User: A phenylalanine next to an aspartate marks the site on this target, a lipocalin family protein from Parapedobacter lycopersici. The binder is a nanobody, numbered sequentially along its chain.

Target: MKRFLFMMALTTLTVLSCSKDDEGPNGQQDPLIGAWQLRAIYNGEEVIEVTNEPCFQDTRFDVNENNLTLFISVPSGQPDASCQTESQSAAWENDGGTYYVITDGEREPLGISLNDDNQTLQLSITFDGEPFALIFRK

Starting nanobody: QVQLVESGGGLVQPGGSLRLSCVASGFTFGNYGANWFRQAPGKEREFVAGVRWIGGKTYYADSVKGRFTVSRDDAKNTVYLQMNSLKPEDTGVYYCKREGWSTDKDLWGQGTQVTVSS

This is the structural model for those sequences.
């Protein structure tokens, strides 16, 4: 029941007013800009809340006008409760409501959904060969 | 067209070595990570080793740590799997999979057979 409600909320992103024009700076305030904190992970079957889970709670998605950075923090699997951390940055753009990263002059679409009045972000990625959706909030 | 092609498999005796190649075409592999998987007959595909698209570190299944090494040559658009001290348990079809910002859910190579047998 709780899992079903999360999935429905995450899949019903509506953006009624998107800019189709991408000339000049990233608009006044693109809703993607912000510091996004990980709240849950969707693995294709269930939503796993991780807000207060060691390591996972340090996973974040930081977006400014010029760059975005995904910081992944997960348990190392060692008995010492240590975390393994990785990060990756890219330039980005919004083109008609579709978000892209730009690496080495090539443009690649991001799997992004914004909902809950642009306060919840779902980012679809593959990590360690497995697909995930990362669910962030501002 | 976008694809990955594995090569370098073959028959080798226990204790031997092989180097697998995964060559990308239609995209710049250096902007991505890559994962090697293997599948023995009648078994599920299992992770072997990879290089992460986030941060660029290599990582390994426990069963291959110290024996296998992932490397890349961006000039050749290729990722390698060096396999040393091969065991019969390493027998299977080895697949390369791309990993990156976009969820390209099924960009796999066709696989290359590795057989470790006396």
């Amino acid at each position: 029941m709780k899992r079903f409600l999360f999935m429905m909320a995450l899949t019903t992103l509506t953006v009624l007013s998107c800019s189709k024009d991408d000339e000049g700076p990233n608009g006044q305030q693109d809703p993607l800009i912000g510091a996004w904190q990980l709240r849950a992970i969707y693995n294709g079957e269930e939503v796993i809340e991780v807000t207060n889970e060691p390591c996972f709670q340090d996973t974040r998605f930081d977006v400014n006008e010029n760059n975005l950075t995904l910081f992944i923090s997960v348990p190392s699997g060692q008995p010492d409760a240590s975390c393994q951390t990785e990060s990756q940055s890219a330039a980005w753009e919004n083109d008609g409501g579709t978000y892209y990263v730009i690496t080495d002059g090539e443009r690649e679409p991001l799997g992004i959904s914004l909902n809950d009045d642009n306060q919840t972000l779902q980012l679809s990625i593959t990590f360690d060969g497995e697909p995930f959706a990362l669910i962030f909030r501002k | 067209q976008v694809q990955l092609v594995e090569s370098g498999g073959g028959l080798v005796q226990p204790g031997g070595s092989l180097r697998l190649s995964c060559v990308a075409s239609g995209f710049t592999f250096g902007n991505y990570g890559a994962n090697w998987f293997r599948q023995a007959p009648g078994k599920e595909r299992e992770f072997v080793a990879g290089v992460r698209w986030i941060g660029g570190k290599t990582y390994y299944a426990d069963s291959v740590k110290g024996r296998f090494t992932v490397s890349r040559d961006d000039a050749k658009n290729t990722v390698y799997l060096q396999m040393n001290s091969l065991k019969p348990e390493d027998t299977g079809v080895y697949y390369c999979k791309r990993e990156g910002w976009s969820t390209d859910k099924d960009l796999w190579g066709q696989g290359t057979q590795v057989t470790v047998s006396s």

Where does it sit?

Advisor: Its three binding loops, CDR1 to CDR3, lie across strands and loops of the target, including that pair, Phe127 and Asp128. All structures and binding effects here are computed estimates that only experiments could confirm.

User: The nanobody's Lys97, in CDR3, only grazes target Thr126 and Gly129. Is Lys97Gly likely to gain or lose affinity?

Advisor: Likely to lose a great deal, and no reliable pose emerges. Such light contacts don't explain that; glycine may loosen the base of the loop.

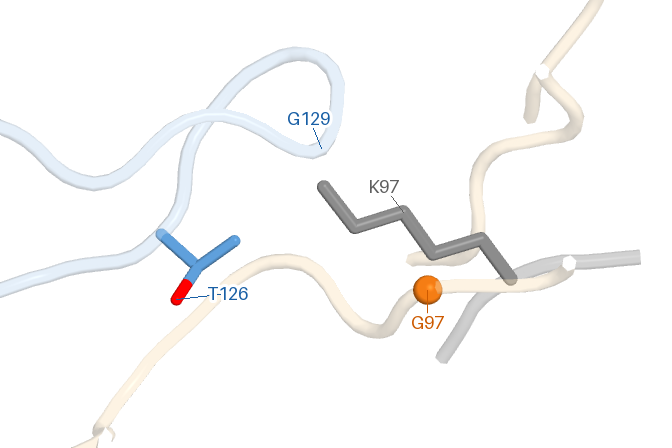
Lys97Gly near target Thr126 and Gly129, with the old side chain gray, the new one orange and target residues blue. These views use one predicted model apiece and draw its polar contacts as dashes; a bond that most other predictions lack is treated as absent in the text.

User: Next is Tyr32His/Ile54Lys/Trp101Tyr/Thr103Ile. On the target, Tyr32 hydrogen-bonds to Glu108, Ile54 packs against Ile72 and Phe127, Trp101 fills a pocket including Leu68, Leu70 and Leu110, and Thr103 meets Ser124 and Ile125. How is the favourability of binding affected?

Advisor: It is predicted to fall sharply, leaving the pose uncertain. Both hydrophobic patches may suffer, but no single substitution can be blamed.

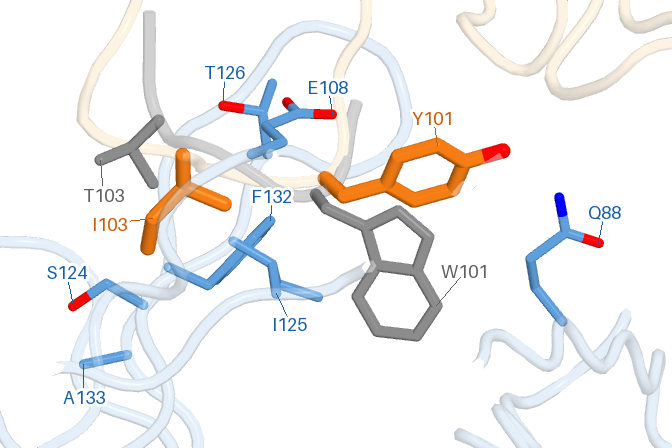
Trp101Tyr and Thr103Ile overlaid on the earlier pose, near target Gln88, Glu108 and Ile125.

User: Arg52, in CDR2, forms salt bridges with target Glu86 and Asp128 and rests on Phe127. What does Arg52Asn mean for engagement?

Advisor: Probably stronger engagement, making this candidate the current lead. Asn52 stays on Phe127 and hydrogen-bonds to Asp128, while the nanobody's Thr28 and Tyr59 gain hydrogen bonds to target Asp104 and the Gly129 backbone. A shorter side chain may let the loops settle differently, offsetting the lost salt bridges.

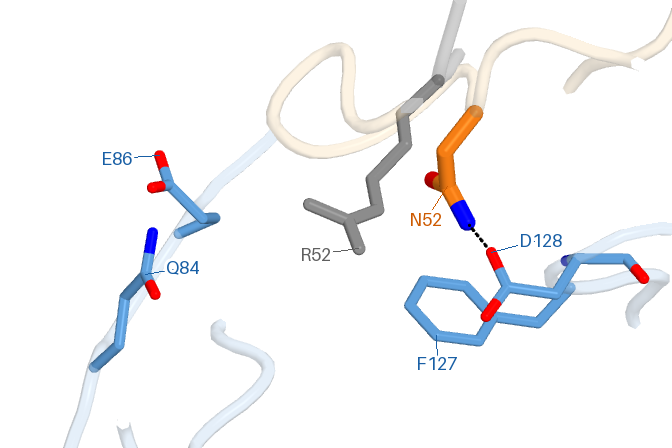
Arg52Asn beside target Glu86, Phe127 and Asp128.

User: Asn52Arg/Ser102Asn reverses that and replaces a CDR3 serine that hydrogen-bonds to the backbone of target Pro109. Does affinity rise or fall?

Advisor: It likely falls far below the current lead's, with no dependable pose. Arginine works in the starting design, so suspicion falls on Asn102 or the pairing.

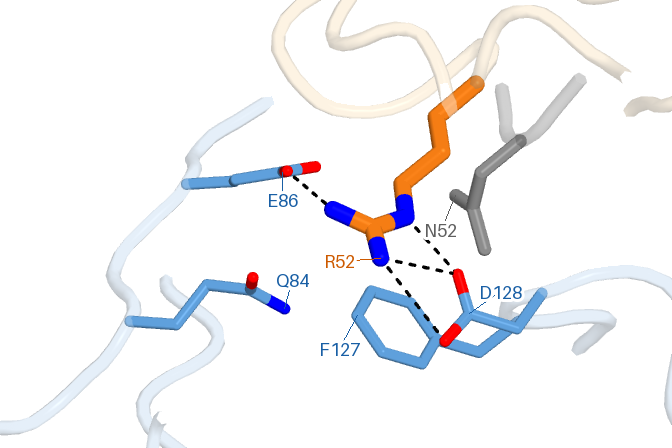
Asn52Arg near target Glu86, Phe127 and Asp128.

User: With Asn52 on target Phe127 and Asp128, and Ile54 against Leu70, Ile72 and Phe127, does Asn52Glu/Ile54Asn make binding more favourable or less?

Advisor: Much less, by prediction, and the pose is unresolved. Glutamate may repel the target's nearby acids, while asparagine would cover the hydrophobic patch poorly.

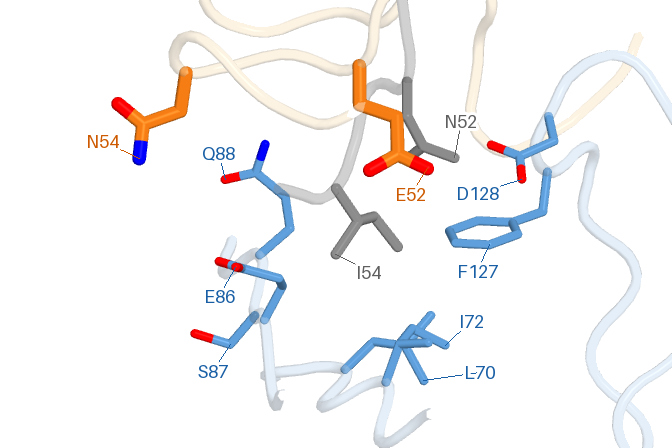
Asn52Glu and Ile54Asn overlaid on the earlier pose, near target Ile72, Glu86, Phe127 and Asp128.

User: Asn31, in CDR1, leans on the target's Thr103, and the nanobody's own Thr103 leans on target Ile125. How would Asn31Ser/Thr103Pro engage?

Advisor: Probably far more weakly, with no trustworthy pose. Serine has less reach and proline restricts the backbone, but their effects aren't separated here.

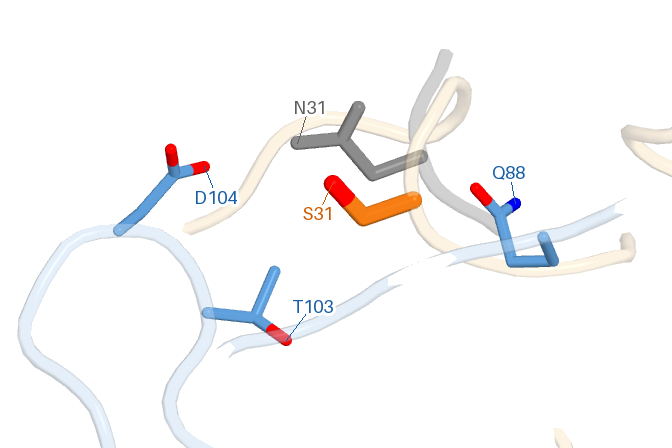
Asn31Ser overlaid on the earlier pose, near target Gln88, Thr103 and Asp104.

User: Does Ser102Asn alone gain or lose affinity, given the serine's packing and hydrogen bond at target Pro109?

Advisor: A large loss is likely. Asn102 lies against target Glu108 and gives up both Pro109 contacts. In this version of the loop, the larger side chain may not fit where serine does.

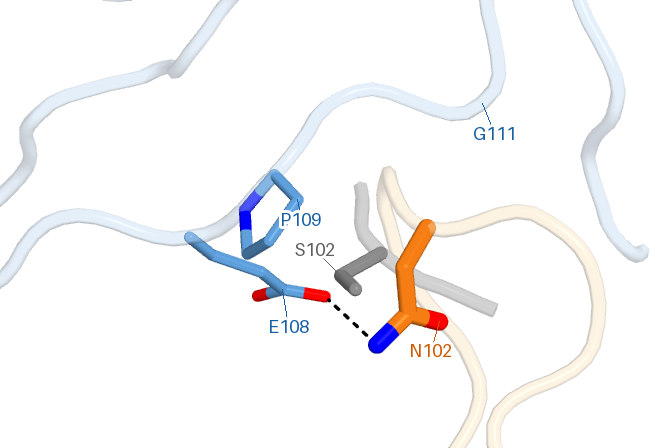
Ser102Asn beside target Glu108, Pro109 and Gly111.

User: Tyr32, in CDR1, rests on target Thr103 and Glu108, hydrogen-bonding to the latter. How does Tyr32Asp affect the energetics?

Advisor: Computed binding becomes far less favourable, and no clear pose forms. Aspartate removes the ring and plausibly brings negative charge too near target Glu106 and Glu108.

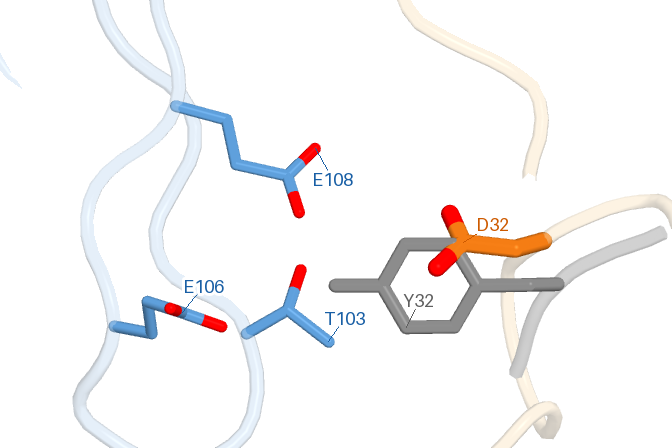
Tyr32Asp overlaid on the earlier pose, near target Thr103, Glu106 and Glu108.

User: Consider Asn31His/Trp53Thr/Ile54Thr/Lys57Ser. Asn31 touches target Thr103, Trp53 packs against Gln88 and Ile125, Ile54 covers its hydrophobic patch, and Lys57 brushes Gln84. What happens to engagement?

Advisor: It probably weakens greatly, and the pose shifts. His31 and Ser57 hydrogen-bond to target Asp104 and Glu86 respectively, but Thr53 hardly reaches the target and Thr54 makes no lasting contact. The new polar bonds apparently cannot replace CDR2's packing.

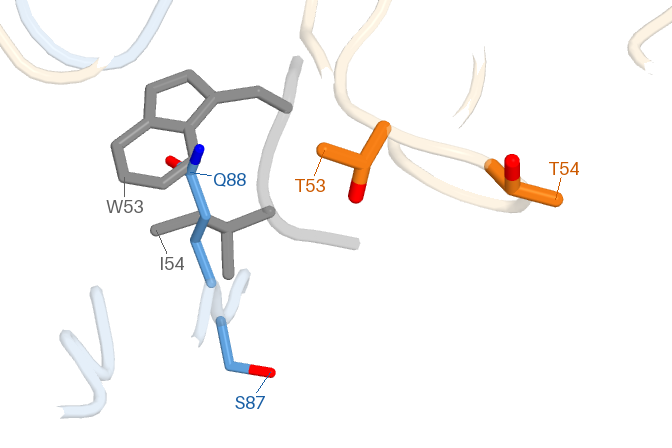
Trp53Thr and Ile54Thr near target Ser87 and Gln88, with the old binder overlaid on the new pose.

User: Tyr32Phe/Asn52Arg/Glu99Gln/Thr103Ser alters residues touching target Glu108, Asp128, Thr126 and Ile125, respectively. Is affinity likely to benefit or suffer?

Advisor: Likely to suffer badly, with the pose in doubt. The substitutions are mostly conservative, and the contacts don't reveal which matters.

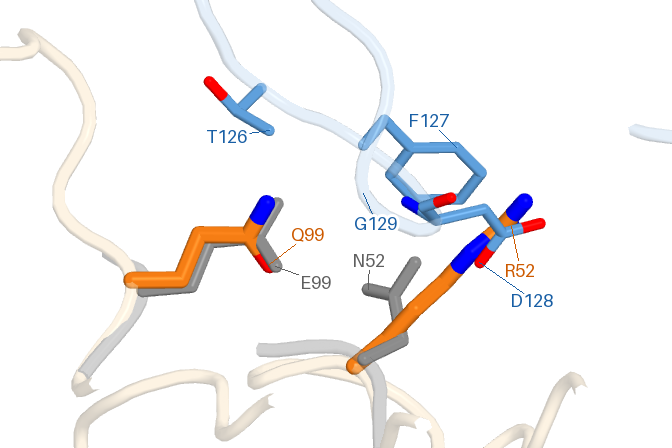
Asn52Arg and Glu99Gln overlaid on the earlier pose, near target Thr126, Phe127 and Asp128.

User: What does Thr103Pro alone do to favourability, where the nanobody's threonine meets target Ile125?

Advisor: The prediction drops steeply and gives no settled pose. Proline removes a backbone NH and restricts rotation, which CDR3 may not accommodate with its present neighbours.

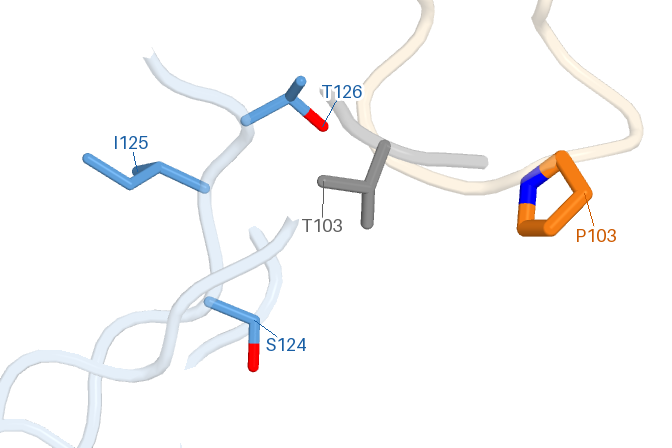
Thr103Pro overlaid on the earlier pose, near target Ser124, Ile125 and Thr126.

User: Trp101, in CDR3, sits among target Phe61, Leu68, Leu70, Ala90, Val101 and Leu110. What follows for engagement from Trp101Arg?

Advisor: Probably much weaker engagement, without a credible pose. Arginine is long, but it would put a charge in a largely nonpolar pocket and lacks the broad ring that seems to fill it.

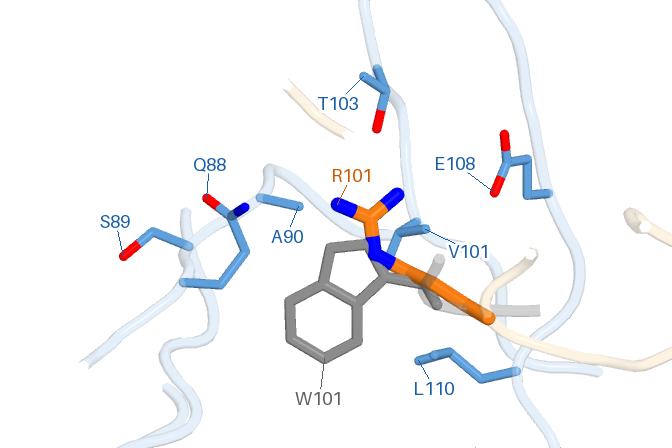
Trp101Arg overlaid on the earlier pose, near target Ala90, Val101 and Leu110.

User: Thr28Arg/Trp101Phe puts another aromatic in that pocket and replaces a CDR1 threonine hydrogen-bonded to target Asp104. Gain or loss?

Advisor: Likely a heavy loss of affinity, with no firm pose. Phenylalanine may underfill the pocket, though Arg28 could also be responsible.

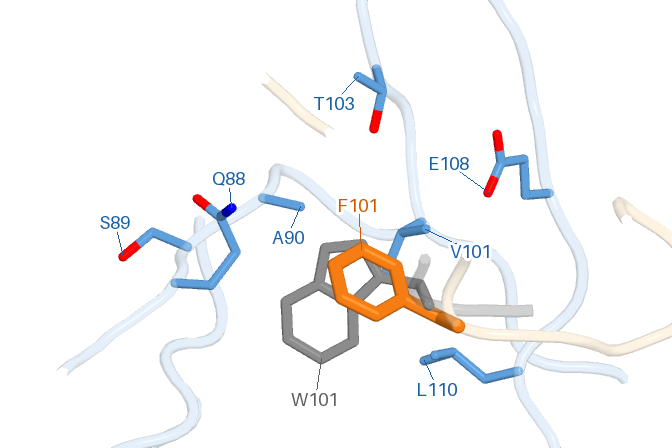
Trp101Phe overlaid on the earlier pose, near target Ala90, Val101 and Leu110.

User: Asn52 still touches target Phe127 and Asp128, and Ser102 touches Pro109. Which way does Asn52Lys/Ser102Asp move favourability?

Advisor: Far down in the prediction, and the pose is unreliable. Lysine might suit the target's acids, but Asp102 could be repelled by its Glu108; neither is isolated.

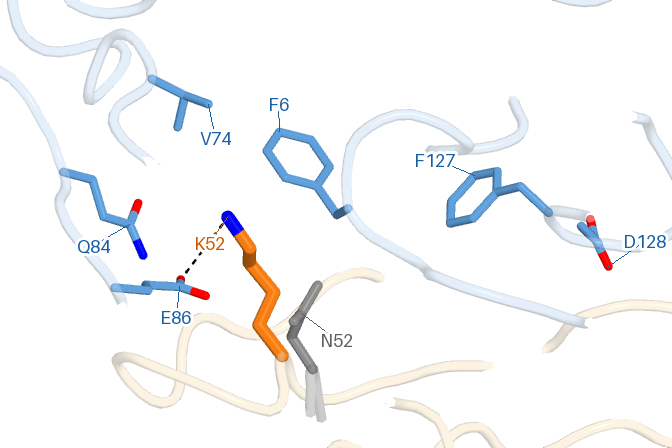
Asn52Lys near target Glu86, Phe127 and Asp128.

User: Now take Asn52Arg/Ser102Asn/Thr103Pro/Lys105Arg. The first three sit at target Asp128, Pro109 and Ile125, while Lys105 skims Glu106, Arg107 and Glu108. What is the consequence for engagement?

Advisor: Probably stronger engagement, and this candidate becomes the current lead. Arg52 regains its salt bridges to target Glu86 and Asp128. Asn102 hydrogen-bonds to target Glu108 and the Pro109 backbone, Pro103 packs against Ser124 and Ile125, and Arg105 lies on Pro109. Asn102 and Pro103 each fare poorly alone, so the substitutions appear to cooperate, perhaps through a loop shape that accommodates them together.

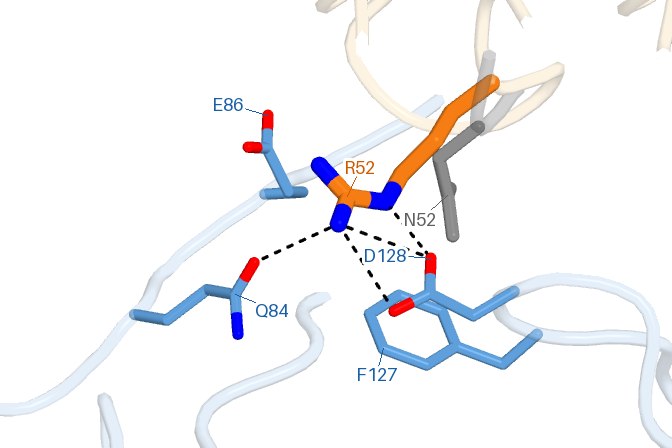
Asn52Arg beside target Glu86, Phe127 and Asp128.

User: Thr28 now hydrogen-bonds to target Glu106, and Arg52 bridges both acids. Would Thr28Leu/Arg52Lys add or cost affinity?

Advisor: It likely costs affinity. Leu28 merely rests against target Glu106, and Lys52 keeps the Asp128 salt bridge but loses Glu86 and Phe127. Lysine lacks arginine's flat, branched tip, although either substitution could explain the decline.

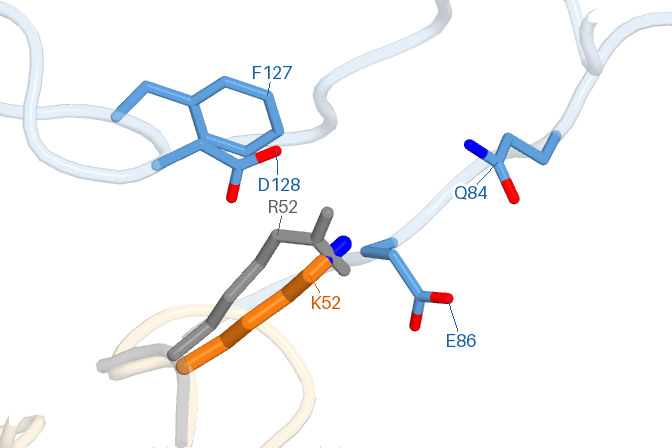
Arg52Lys beside target Glu86, Phe127 and Asp128.

User: Tyr32 rests on target Glu108. Trp53 packs against Leu70, Gln88 and Ile125 and hydrogen-bonds to Gln88 and the Thr126 backbone. How does Tyr32Phe/Trp53Leu affect favourability?

Advisor: It goes up in the prediction, making this the current lead. Both new side chains have only glancing contacts, and Ile54 leaves target Ile72 and Phe127. Elsewhere, Asn31 hydrogen-bonds to target Asp104, framework Phe37 meets Gly129, and Trp101's backbone bonds to Glu108. Less bulk may let the nanobody seat differently, but neither substitution earns the credit alone.

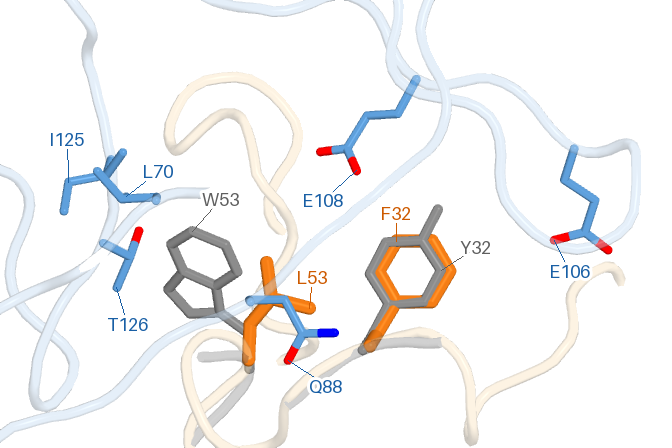
Tyr32Phe and Trp53Leu near target Leu70, Gln88, Glu108 and Ile125.

User: Ile54 lies against target Leu70, Glu86, Ser87 and Gln88, and Trp101 remains in its pocket. How would Ile54Gln/Trp101His engage?

Advisor: Probably far more weakly, with no convincing pose. Both positions become more polar, which likely undermines their hydrophobic packing.

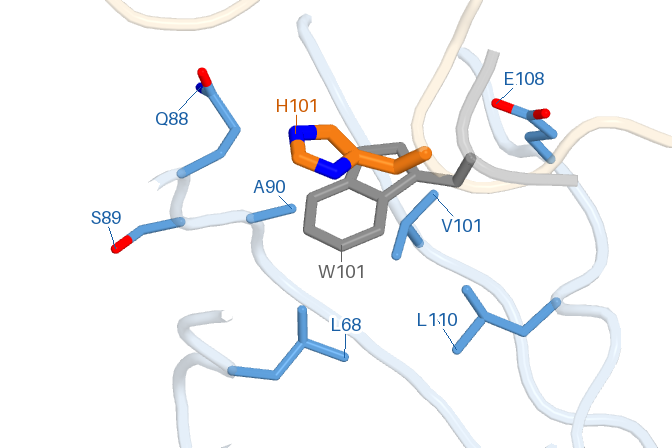
Trp101His overlaid on the earlier pose, near target Leu68, Val101 and Leu110.

User: Which design comes out best overall?

Advisor: The one carrying Tyr32Phe/Trp53Leu/Ser102Asn/Thr103Pro/Lys105Arg, with Arg52 restored. It is predicted to bind far better than the start, with a confidently modelled interface.

Final nanobody: QVQLVESGGGLVQPGGSLRLSCVASGFTFGNFGANWFRQAPGKEREFVAGVRLIGGKTYYADSVKGRFTVSRDDAKNTVYLQMNSLKPEDTGVYYCKREGWNPDRDLWGQGTQVTVSS

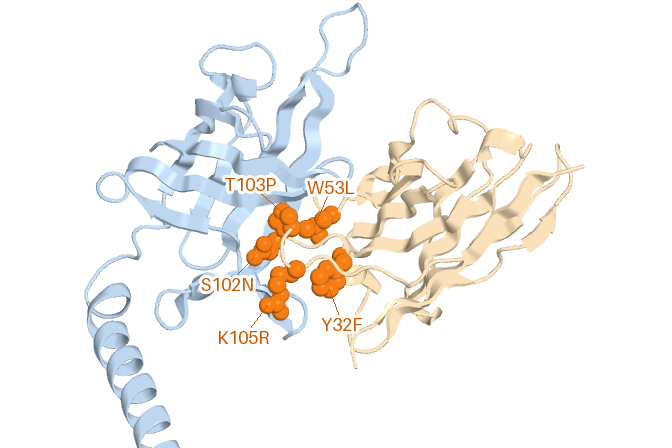
The final complex, with the target pale blue, the binder pale orange and side chains that differ from the start as orange spheres.

User: What does this target want from a binder?

Advisor: The predictions favor tryptophan at nanobody position 101, filling the pocket of target Leu68, Leu70, Ala90, Val101 and Leu110, and hydrophobic Ile54 beside target Leu70. Every candidate altering either fares much worse, though only Trp101Arg isolates the effect.

Around the target's acids, they favor hydrogen-bond donors and positive charge: Arg52 at Glu86 and Asp128, Lys57 at Glu86, Thr28 at Glu106 and Asn31 at Asp104. Asparagine can also serve at 52, depending on the rest of the design. In CDR3, they favor keeping Lys97 and taking Asn102, Pro103 and Arg105 as a set, while Phe32 and Leu53 succeed as a pair with little direct contact.

They argue against adding acids at nanobody positions 32, 52 or 102, putting polar or smaller side chains at 54 and 101, and introducing Asn102 or Pro103 alone.